# A minibinder against the aldehyde-activating protein of Rhodobacterales

The target is the aldehyde-activating protein from Rhodobacterales.

Target sequence: MPELLDVSGKCHCGRISLNGLAEPDMIIACHCTDCQTFSGAPFRAVVILKPENIVIKGDVSQYTKIADSGTERVQGFCGKCGTQIYAAATDKSVYNVRTGFLNQHNKLIPKKHIFGKSAAPWLSSVSETTWLKEGPNSEEMSPFG

Starting binder sequence: GMSEEEFKKDLRNIAERSKKLKFEDQMRLGRNFVKMLMKDGEVTYYTEEEAMKLFEKYVKEAQ

The predicted pose of the binder on its target:
Amino acid sequence: MPELLDVSGKCHCGRISLNGLAEPDMIIACHCTDCQTFSGAPFRAVVILKPENIVIKGDVSQYTKIADSGTERVQGFCGKCGTQIYAAATDKSVYNVRTGFLNQHNKLIPKKHIFGKSAAPWLSSVSETTWLKEGPNSEEMSPFG
Amino acid sequence: GMSEEEFKKDLRNIAERSKKLKFEDQMRLGRNFVKMLMKDGEVTYYTEEEAMKLFEKYVKEAQ
Repeated sequence: MPELLDVSGKCHCGRISLNGLAEPDMIIACHCTDCQTFSGAPFRAVVILKPENIVIKGDVSQYTKIADSGTERVQGFCGKCGTQIYAAATDKSVYNVRTGFLNQHNKLIPKKHIFGKSAAPWLSSVSETTWLKEGPNSEEMSPFG
Repeated sequence: GMSEEEFKKDLRNIAERSKKLKFEDQMRLGRNFVKMLMKDGEVTYYTEEEAMKLFEKYVKEAQ
């Protein structure tokens, strides 16, 4: 059994916090169009957590939409700053917590990519474009080095 | 900061919600929560170890 990983995060304004114990193999990236629209990004990376493994403090705002699969999901976010936190089952039996919300996101590597049929075709070439070390007027860099 | 009453209520809720975990994992989850609140200045009326003794009590009561 793999060692559990301590995870923690706060929304941008600090009103909502989460800590939990994550299994490192329970990480997926979802490329479905709903995930792309909701996140405003090419895909959504999440770690799948059971409710007994997390503690959430603060008032989470919720939005519910039935996915294309017919599955109803509850999107949790901070109502003040907009930070996206999770997508959960309506009975809260599972929480798909955004890895970008967690301080440990660089250790939370997706093991599977789902809904690849709608993945942005340009993802395969992201390392071949111009990368800048910092802001728009900064020096160029290699994205892996 | 949060009141002592609110803090105790949160610890009881965590103890109940985490019942399926091994004891060591329950204590780990509770300590991470306590540490986070104390780092943020939310809880000033207990030391970390006092809070963890209280949490352990609630974990045993929830058994």

All structures and effects on binding described here are computed, so they are plausible estimates rather than measurements.

## Helix 2 and the loop before it

The first variant changes binder arginine 28 to tyrosine and aspartate 40 to asparagine, and it ends up a far weaker predicted binder. In the starting design, Arg28 on helix 2 forms a salt bridge with target Asp6, donates a hydrogen bond to the backbone of target Leu4, and lies against target Leu4 and Leu21. Farther along the helix, Asp40 pairs with target Lys10. The substitutions remove both charges, and no reliable bound arrangement emerges. Their separate costs cannot be read from this variant. The starting design remains the incumbent, the best design so far and the basis of the next variant.

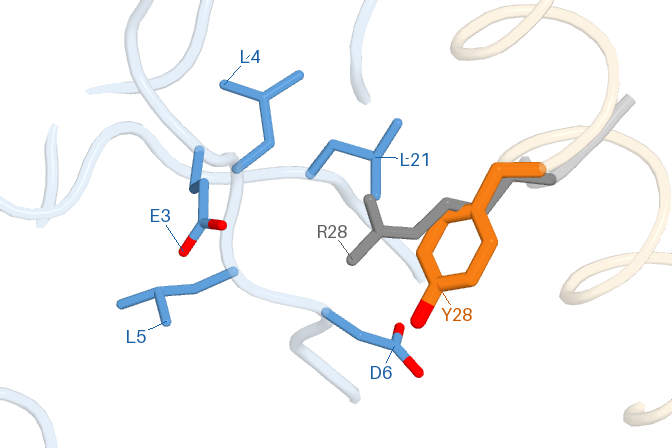
Binder arginine 28 to tyrosine near target Leu4, Asp6 and Leu21, with the old side chain gray, the new one orange and target residues blue. Here and below, any dashes link polar atoms that lie close in one sampled model; the discussion ignores those that don't recur across predictions.

For binder aspartate 25 to serine, the predicted verdict on binding is steady. Asp25, on helix 2, rests against target Leu21, whereas the shorter serine only grazes target Leu4 and Leu21. Elsewhere, binder Met36 picks up a contact with target Asn19. The carboxylate has no salt bridge with the target to lose, which may be why it is dispensable. The incumbent keeps its aspartate.

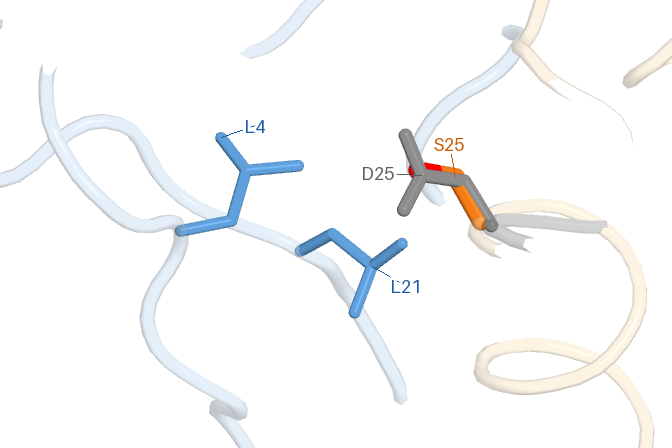
Binder aspartate 25 to serine, beside target Leu4 and Leu21.

If binder arginine 28 to phenylalanine is tested, it is expected to come out far behind the incumbent. The variant cannot be placed on the target with confidence and is dropped. A phenyl ring could in principle cover target Leu4 and Leu21, but it offers neither a charge for target Asp6 nor a donor for the nearby backbone. Hydrophobic surface alone appears to be a poor replacement for arginine here.

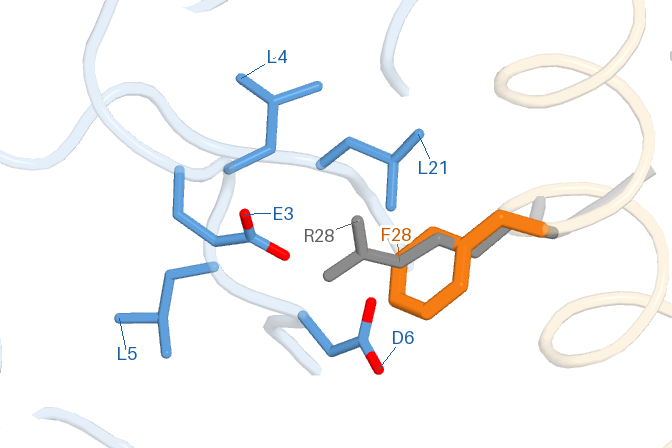
Binder arginine 28 to phenylalanine, laid onto the earlier design's pose near target Leu4, Asp6 and Leu21.

Change binder lysine 22 to glutamate, and the design is predicted to bind much like the incumbent. Neither side chain at this loop position keeps a lasting contact with the target. Even a reversal of charge can pass unnoticed, presumably because the residue has no close partner across the interface. Lys22 stays.

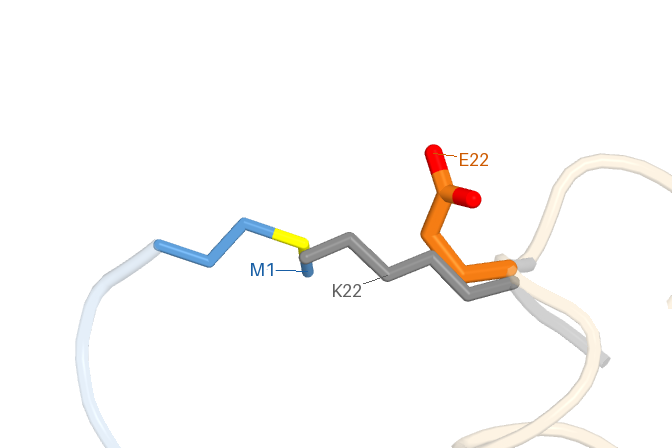
Binder lysine 22 to glutamate, shown with target Met1.

With binder methionine 38 to leucine, the computed verdict is improved binding. Neither residue at this helix 2 position engages the target steadily, and the salt bridge between binder Asp10 and target Lys57 is lost, so the contacts do not explain the gain. Leucine suits helices and is less flexible than methionine, and it might firm up the binder's own fold, though that is conjecture. The Leu38 variant becomes the incumbent.

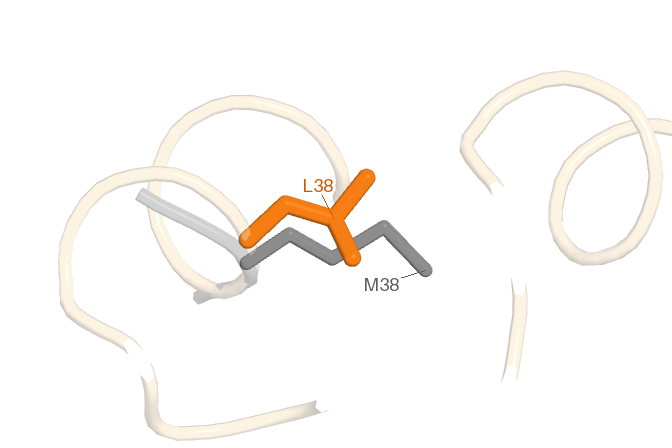
Binder methionine 38 to leucine, with no target residue near enough to be drawn.

A variant taking binder arginine 28 to alanine is predicted to fall far behind this new incumbent. It yields no trustworthy complex and is set aside. A methyl group cannot pair with target Asp6 or bond to the backbone of target Leu4, and it offers the neighboring leucines little cover. Since a small side chain fares as poorly as the aromatic ones, the likely common cause is the loss of arginine's interactions rather than crowding.

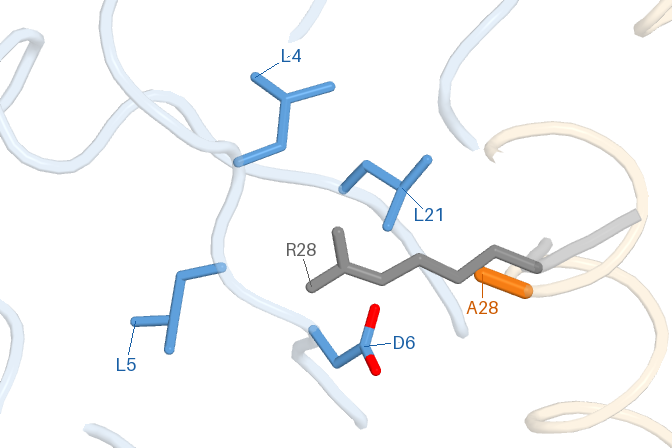
Binder arginine 28 to alanine, near target Leu4, Asp6 and Leu21.

Switch binder leucine 21 to tyrosine, and the result is a much weaker binder in the prediction. This leucine sits in the loop between the helices and leans on target Glu52, whose methylene groups offer some nonpolar surface despite its charged tip. With tyrosine, the binder's placement becomes uncertain. The longer, rigid ring may fit this space badly or disturb the loop. The incumbent retains leucine.

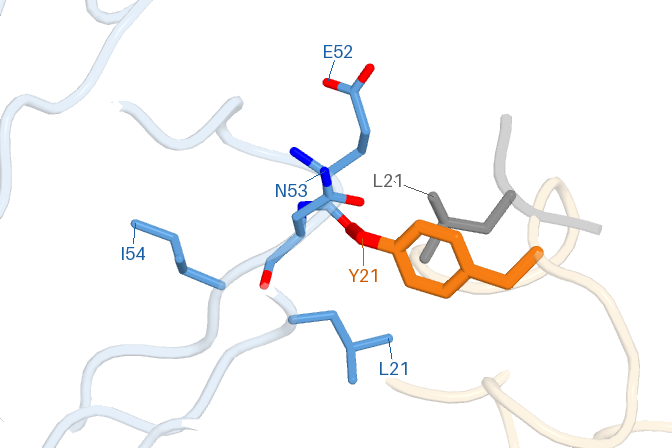
Binder leucine 21 to tyrosine, with target Glu52, Asn53, Ile54 and the target's own Leu21.

For binder aspartate 25 to leucine together with arginine 28 to glutamine, the verdict is greatly worsened predicted binding. Leu25 touches target Leu4 as well as the target Leu21 that aspartate reaches. Gln28 still meets target Leu21 and forms a hydrogen bond with target Asp6, but the salt bridge is gone, as are the packing and backbone bond with target Leu4. Binder Phe33 also loses contact with target Lys57. The two substitutions are not separated here, although the other variants at position 28 suggest that a neutral amide cannot stand in for arginine. Neither is kept.

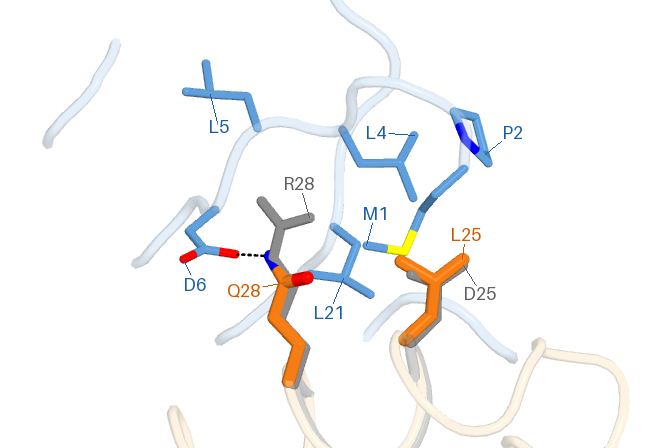
Binder arginine 28 to glutamine and aspartate 25 to leucine, near target Leu4, Asp6 and Leu21.

## Across the target's strands and the neighboring helix

Put to the test, binder methionine 36 to arginine is expected to trail the incumbent. Met36, on helix 2, lies over target strand residues Lys10 and Ser17. Arginine only brushes target Gly9 and Lys10, although binder Leu29 gains a backbone hydrogen bond to target Asn19. The substitution plausibly costs useful packing while bringing a positive charge close to a lysine. Met36 is retained.

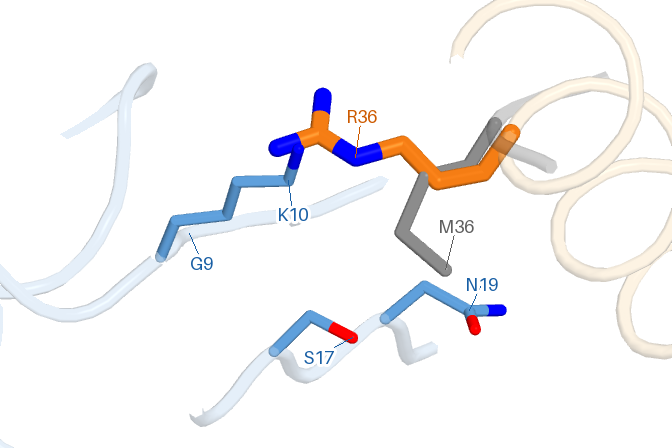
Binder methionine 36 to arginine, by target Gly9, Lys10, Ser17 and Asn19.

Trim binder leucine 29 to alanine, and modelled binding ends up far weaker. From helix 2, Leu29 reaches a patch formed by target Gly20, Leu21, Asn53 and Val55, where strands meet a helix. The alanine variant finds no dependable position on the target and is discarded. The branched side chain probably fills this patch and shields it from water in a way that a methyl group cannot.

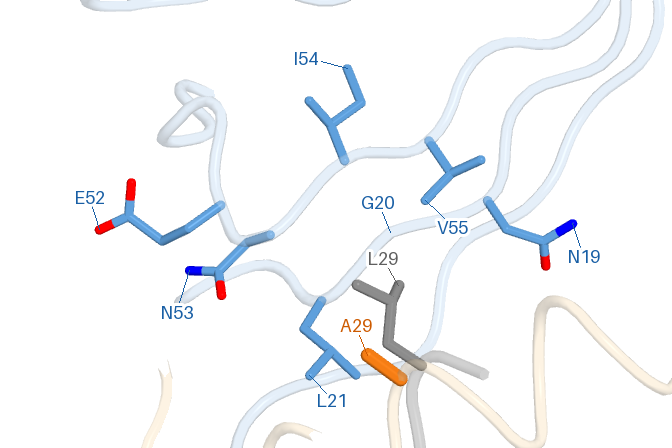
Binder leucine 29 to alanine, among target Gly20, Leu21, Asn53 and Val55.

The predicted verdict on binder leucine 21 to histidine is sharply worsened binding. Where leucine rests on target Glu52, histidine leaves no credible bound structure to inspect. Histidine and tyrosine differ in size, but both are flat and more polar than leucine, so this loop position seems to prefer an aliphatic shape. Whether that serves the contact or the loop's conformation is unresolved. The incumbent stands.

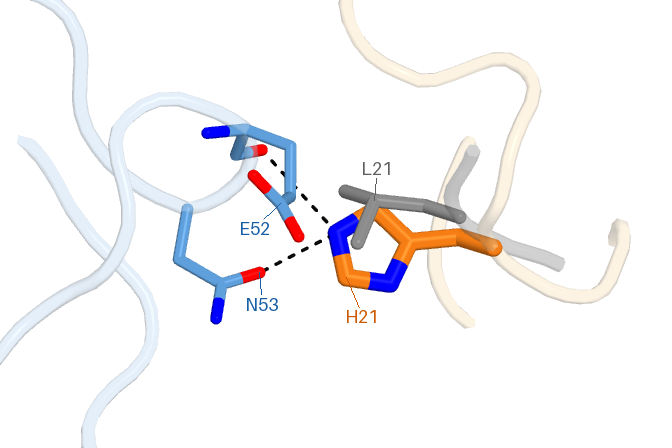
Binder leucine 21 to histidine, next to target Glu52 and Asn53.

If binder aspartate 25 to serine is tested again, now alongside Leu38, it is predicted to come out level with the incumbent. Packing against target Leu21 once more gives way to a glancing touch on target Leu4 and Leu21. Agreement in both backgrounds supports the inference that the aspartate contributes little. The serine is not carried forward.

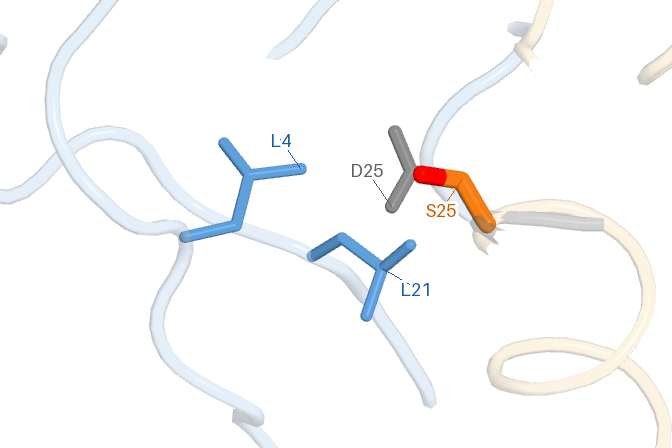
Binder aspartate 25 to serine, drawn with target Leu4 and Leu21.

## Polar side chains of the binding face

Convert binder arginine 17 to asparagine, and the design ends up a stronger predicted binder. In the incumbent, Arg17 extends from helix 1 to form hydrogen bonds with the backbone of target Pro51 and Ile54. Asparagine gives these up and merely skims target Glu52, so the contacts offer no direct explanation. One possibility is that ordering the long arginine and stripping its water cost more than those bonds repay. The new incumbent carries Asn17 and Leu38.

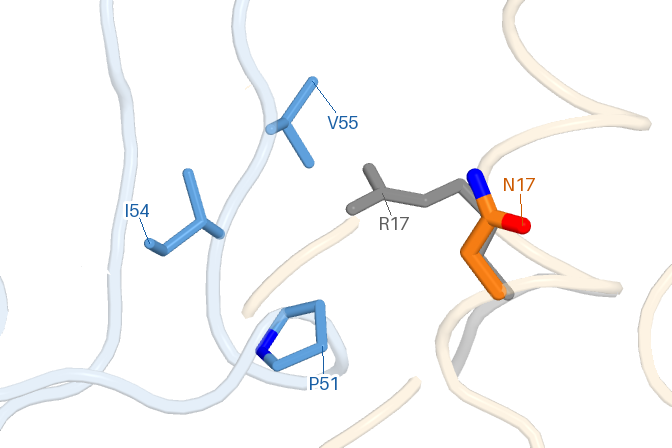
Binder arginine 17 to asparagine, near target Pro51, Ile54 and Val55.

For binder aspartate 25 to tyrosine, the modelled verdict is worsened binding. The ring covers target Leu4 in addition to target Leu21, binder Glu6 gains a salt bridge with target Lys57, and binder Leu29 reaches target Asn19. Against this, binder Arg28 loses its packing with target Leu4, binder Met2 with target Lys57, and binder Met36 with target Lys10. Since serine is tolerated here, bulk is the likely difficulty: tyrosine may compete with Arg28 for the same leucine and shift the wider interface. Asp25 stays.

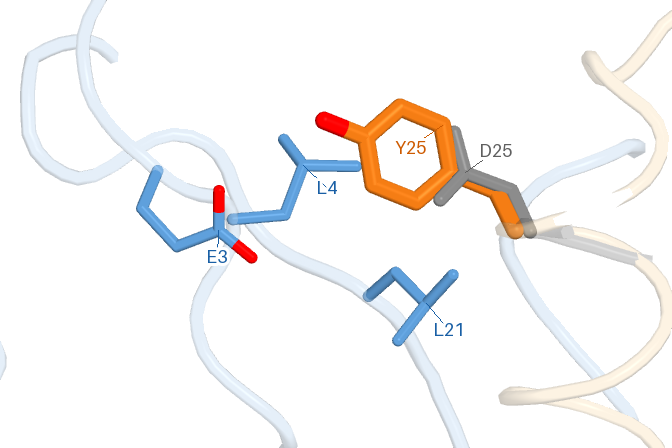
Binder aspartate 25 to tyrosine, beside target Glu3, Leu4 and Leu21.

A variant with binder asparagine 32 to glutamine is expected to finish level with the incumbent. Asn32, on helix 2, forms a hydrogen bond with target Asp6. Glutamine, longer by a methylene group, lies against target Asp6 and Asn19 and bonds to the backbone of target Gly20 instead. The amide appears to trade one partner for another of similar worth, and the incumbent keeps Asn32.

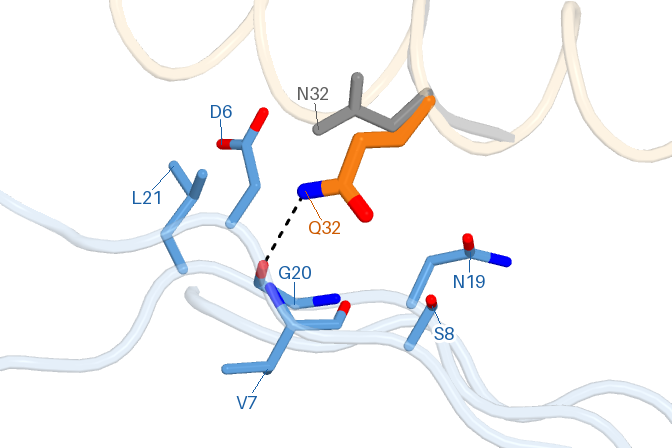
Binder asparagine 32 to glutamine, with target Asp6, Asn19 and Gly20.

Change binder lysine 20 to arginine, and predicted binding ends up about where it is in the incumbent. Lys20, in the loop, sits against target Glu52, while arginine makes only faint contact there. Both are long and positively charged, so any general attraction to the glutamate would persist, and the close packing seems to matter little. Lys20 is kept.

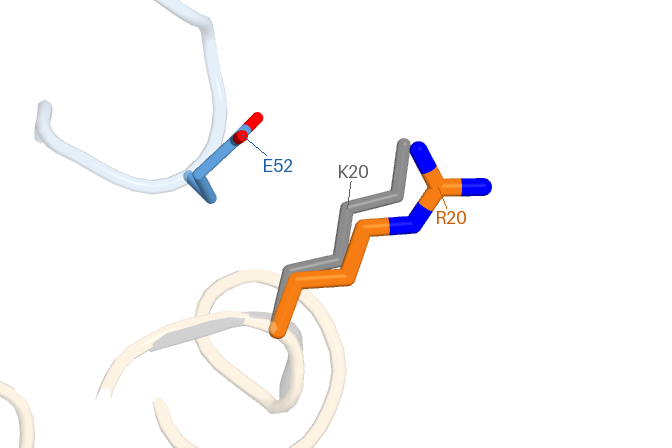
Binder lysine 20 to arginine, near target Glu52.

With binder aspartate 40 to serine, the computed verdict is poorer binding. Asp40 on helix 2 forms a salt bridge with target Lys10, whereas the short, neutral serine holds no consistent contact. This variant isolates position 40 and suggests that the charge pair is useful, though its loss costs less than replacing binder Arg28. The aspartate remains.

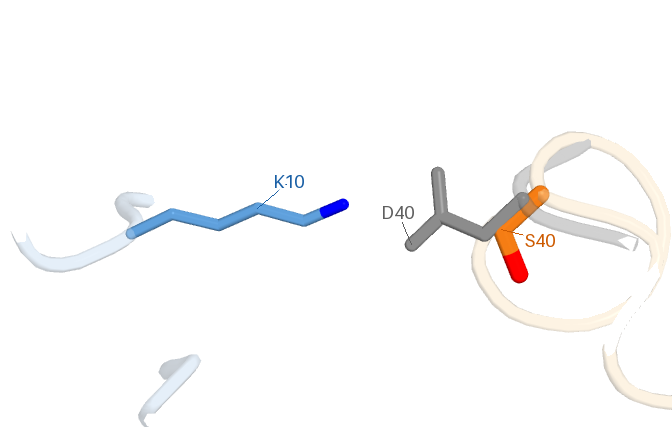
Binder aspartate 40 to serine, opposite target Lys10.

## The surface around target Val55 and Lys57

If binder phenylalanine 7 to leucine and phenylalanine 33 to tyrosine are tested together, they are predicted to come out ahead of the incumbent. Position 7, on helix 1, has no sustained target contact with either side chain. On helix 2, Tyr33 lies against target Val55 and Lys57 just as Phe33 does, so the contacts leave the gain unexplained. The hydroxyl may suit the polar surroundings of the lysine, or Leu7 may help the binder's internal packing, but neither substitution can be credited alone. Both join Asn17 and Leu38 in the incumbent.

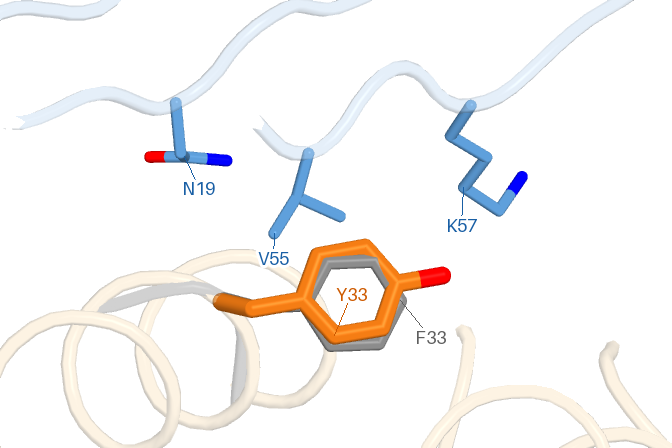
Binder phenylalanine 33 to tyrosine, by target Asn19, Val55 and Lys57.

Take binder isoleucine 14 to phenylalanine and glutamate 42 to glutamine, and the design ends up far weaker in predicted binding. Ile14, on helix 1, rests on target Val55, and the ring keeps that contact while adding target Asn19. In a loop, Gln42 loses the faint touch that Glu42 has with target Lys57. Binder Asp10 now packs and forms a salt bridge with that lysine, while binder Met2 leaves it. Binder Leu29 exchanges target Asn53 for Asn19, and binder Arg28 loses its packing against target Leu4. The larger ring may push the helices out of their favored position, but a cost from the lost charge cannot be excluded. Neither substitution is adopted.

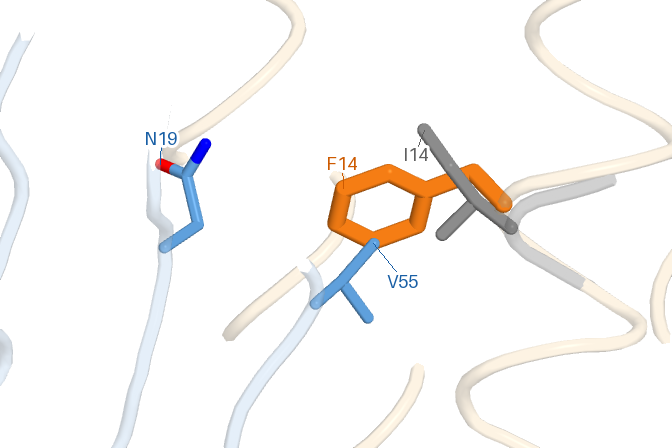
Binder isoleucine 14 to phenylalanine near target Asn19 and Val55, with the old binder laid onto the new pose.

## The interface as a whole

The best design overall combines phenylalanine 7 to leucine, arginine 17 to asparagine, phenylalanine 33 to tyrosine and methionine 38 to leucine. It is predicted to bind far better than the starting design, and its interface is modelled with confidence.

Final binder sequence: GMSEEELKKDLRNIAENSKKLKFEDQMRLGRNYVKMLLKDGEVTYYTEEEAMKLFEKYVKEAQ

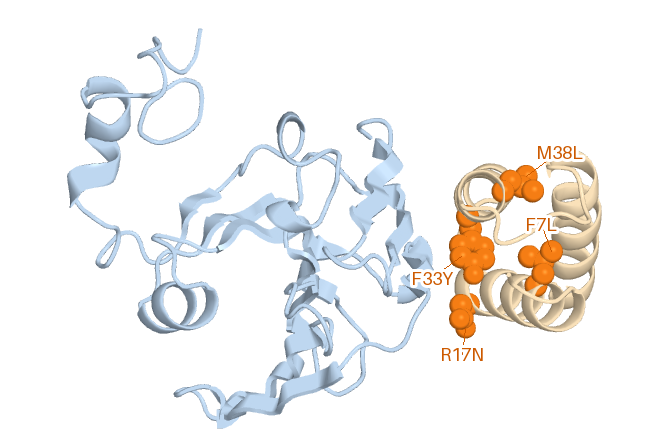
The whole final complex, with the target pale blue, the binder pale orange and the side chains that differ from the start as orange spheres.

The predictions favor a binder anchored by helix 2. Position 28 calls for arginine, which joins a charge for target Asp6 to a donor for the backbone of target Leu4 and a long stem for target Leu4 and Leu21. Position 29 calls for leucine's hydrophobic bulk against target Gly20, Leu21, Asn53 and Val55. Around target Lys10, the favored pairing is an uncharged methionine at binder position 36 and a carboxylate at 40. In the loop, binder position 21 does best as leucine against target Glu52. Binder Ile14 and Tyr33 cover target Val55, while binder Met2, Tyr33 and Leu37 lie against target Lys57, though none of these residues is varied alone.

There is predicted latitude in the binder for a small polar residue at 25, either amide at 32, either lysine or arginine at 20 and either charge at 22. The gains come with the main contacts left intact: a shorter, neutral residue at 17, leucine at 38, and Leu7 together with Tyr33. The predictions argue against replacing binder Arg28, shrinking Leu29, putting rings at 21 or 25, adding positive charge at 36, removing the charge at 40, and combining phenylalanine at 14 with glutamine at 42.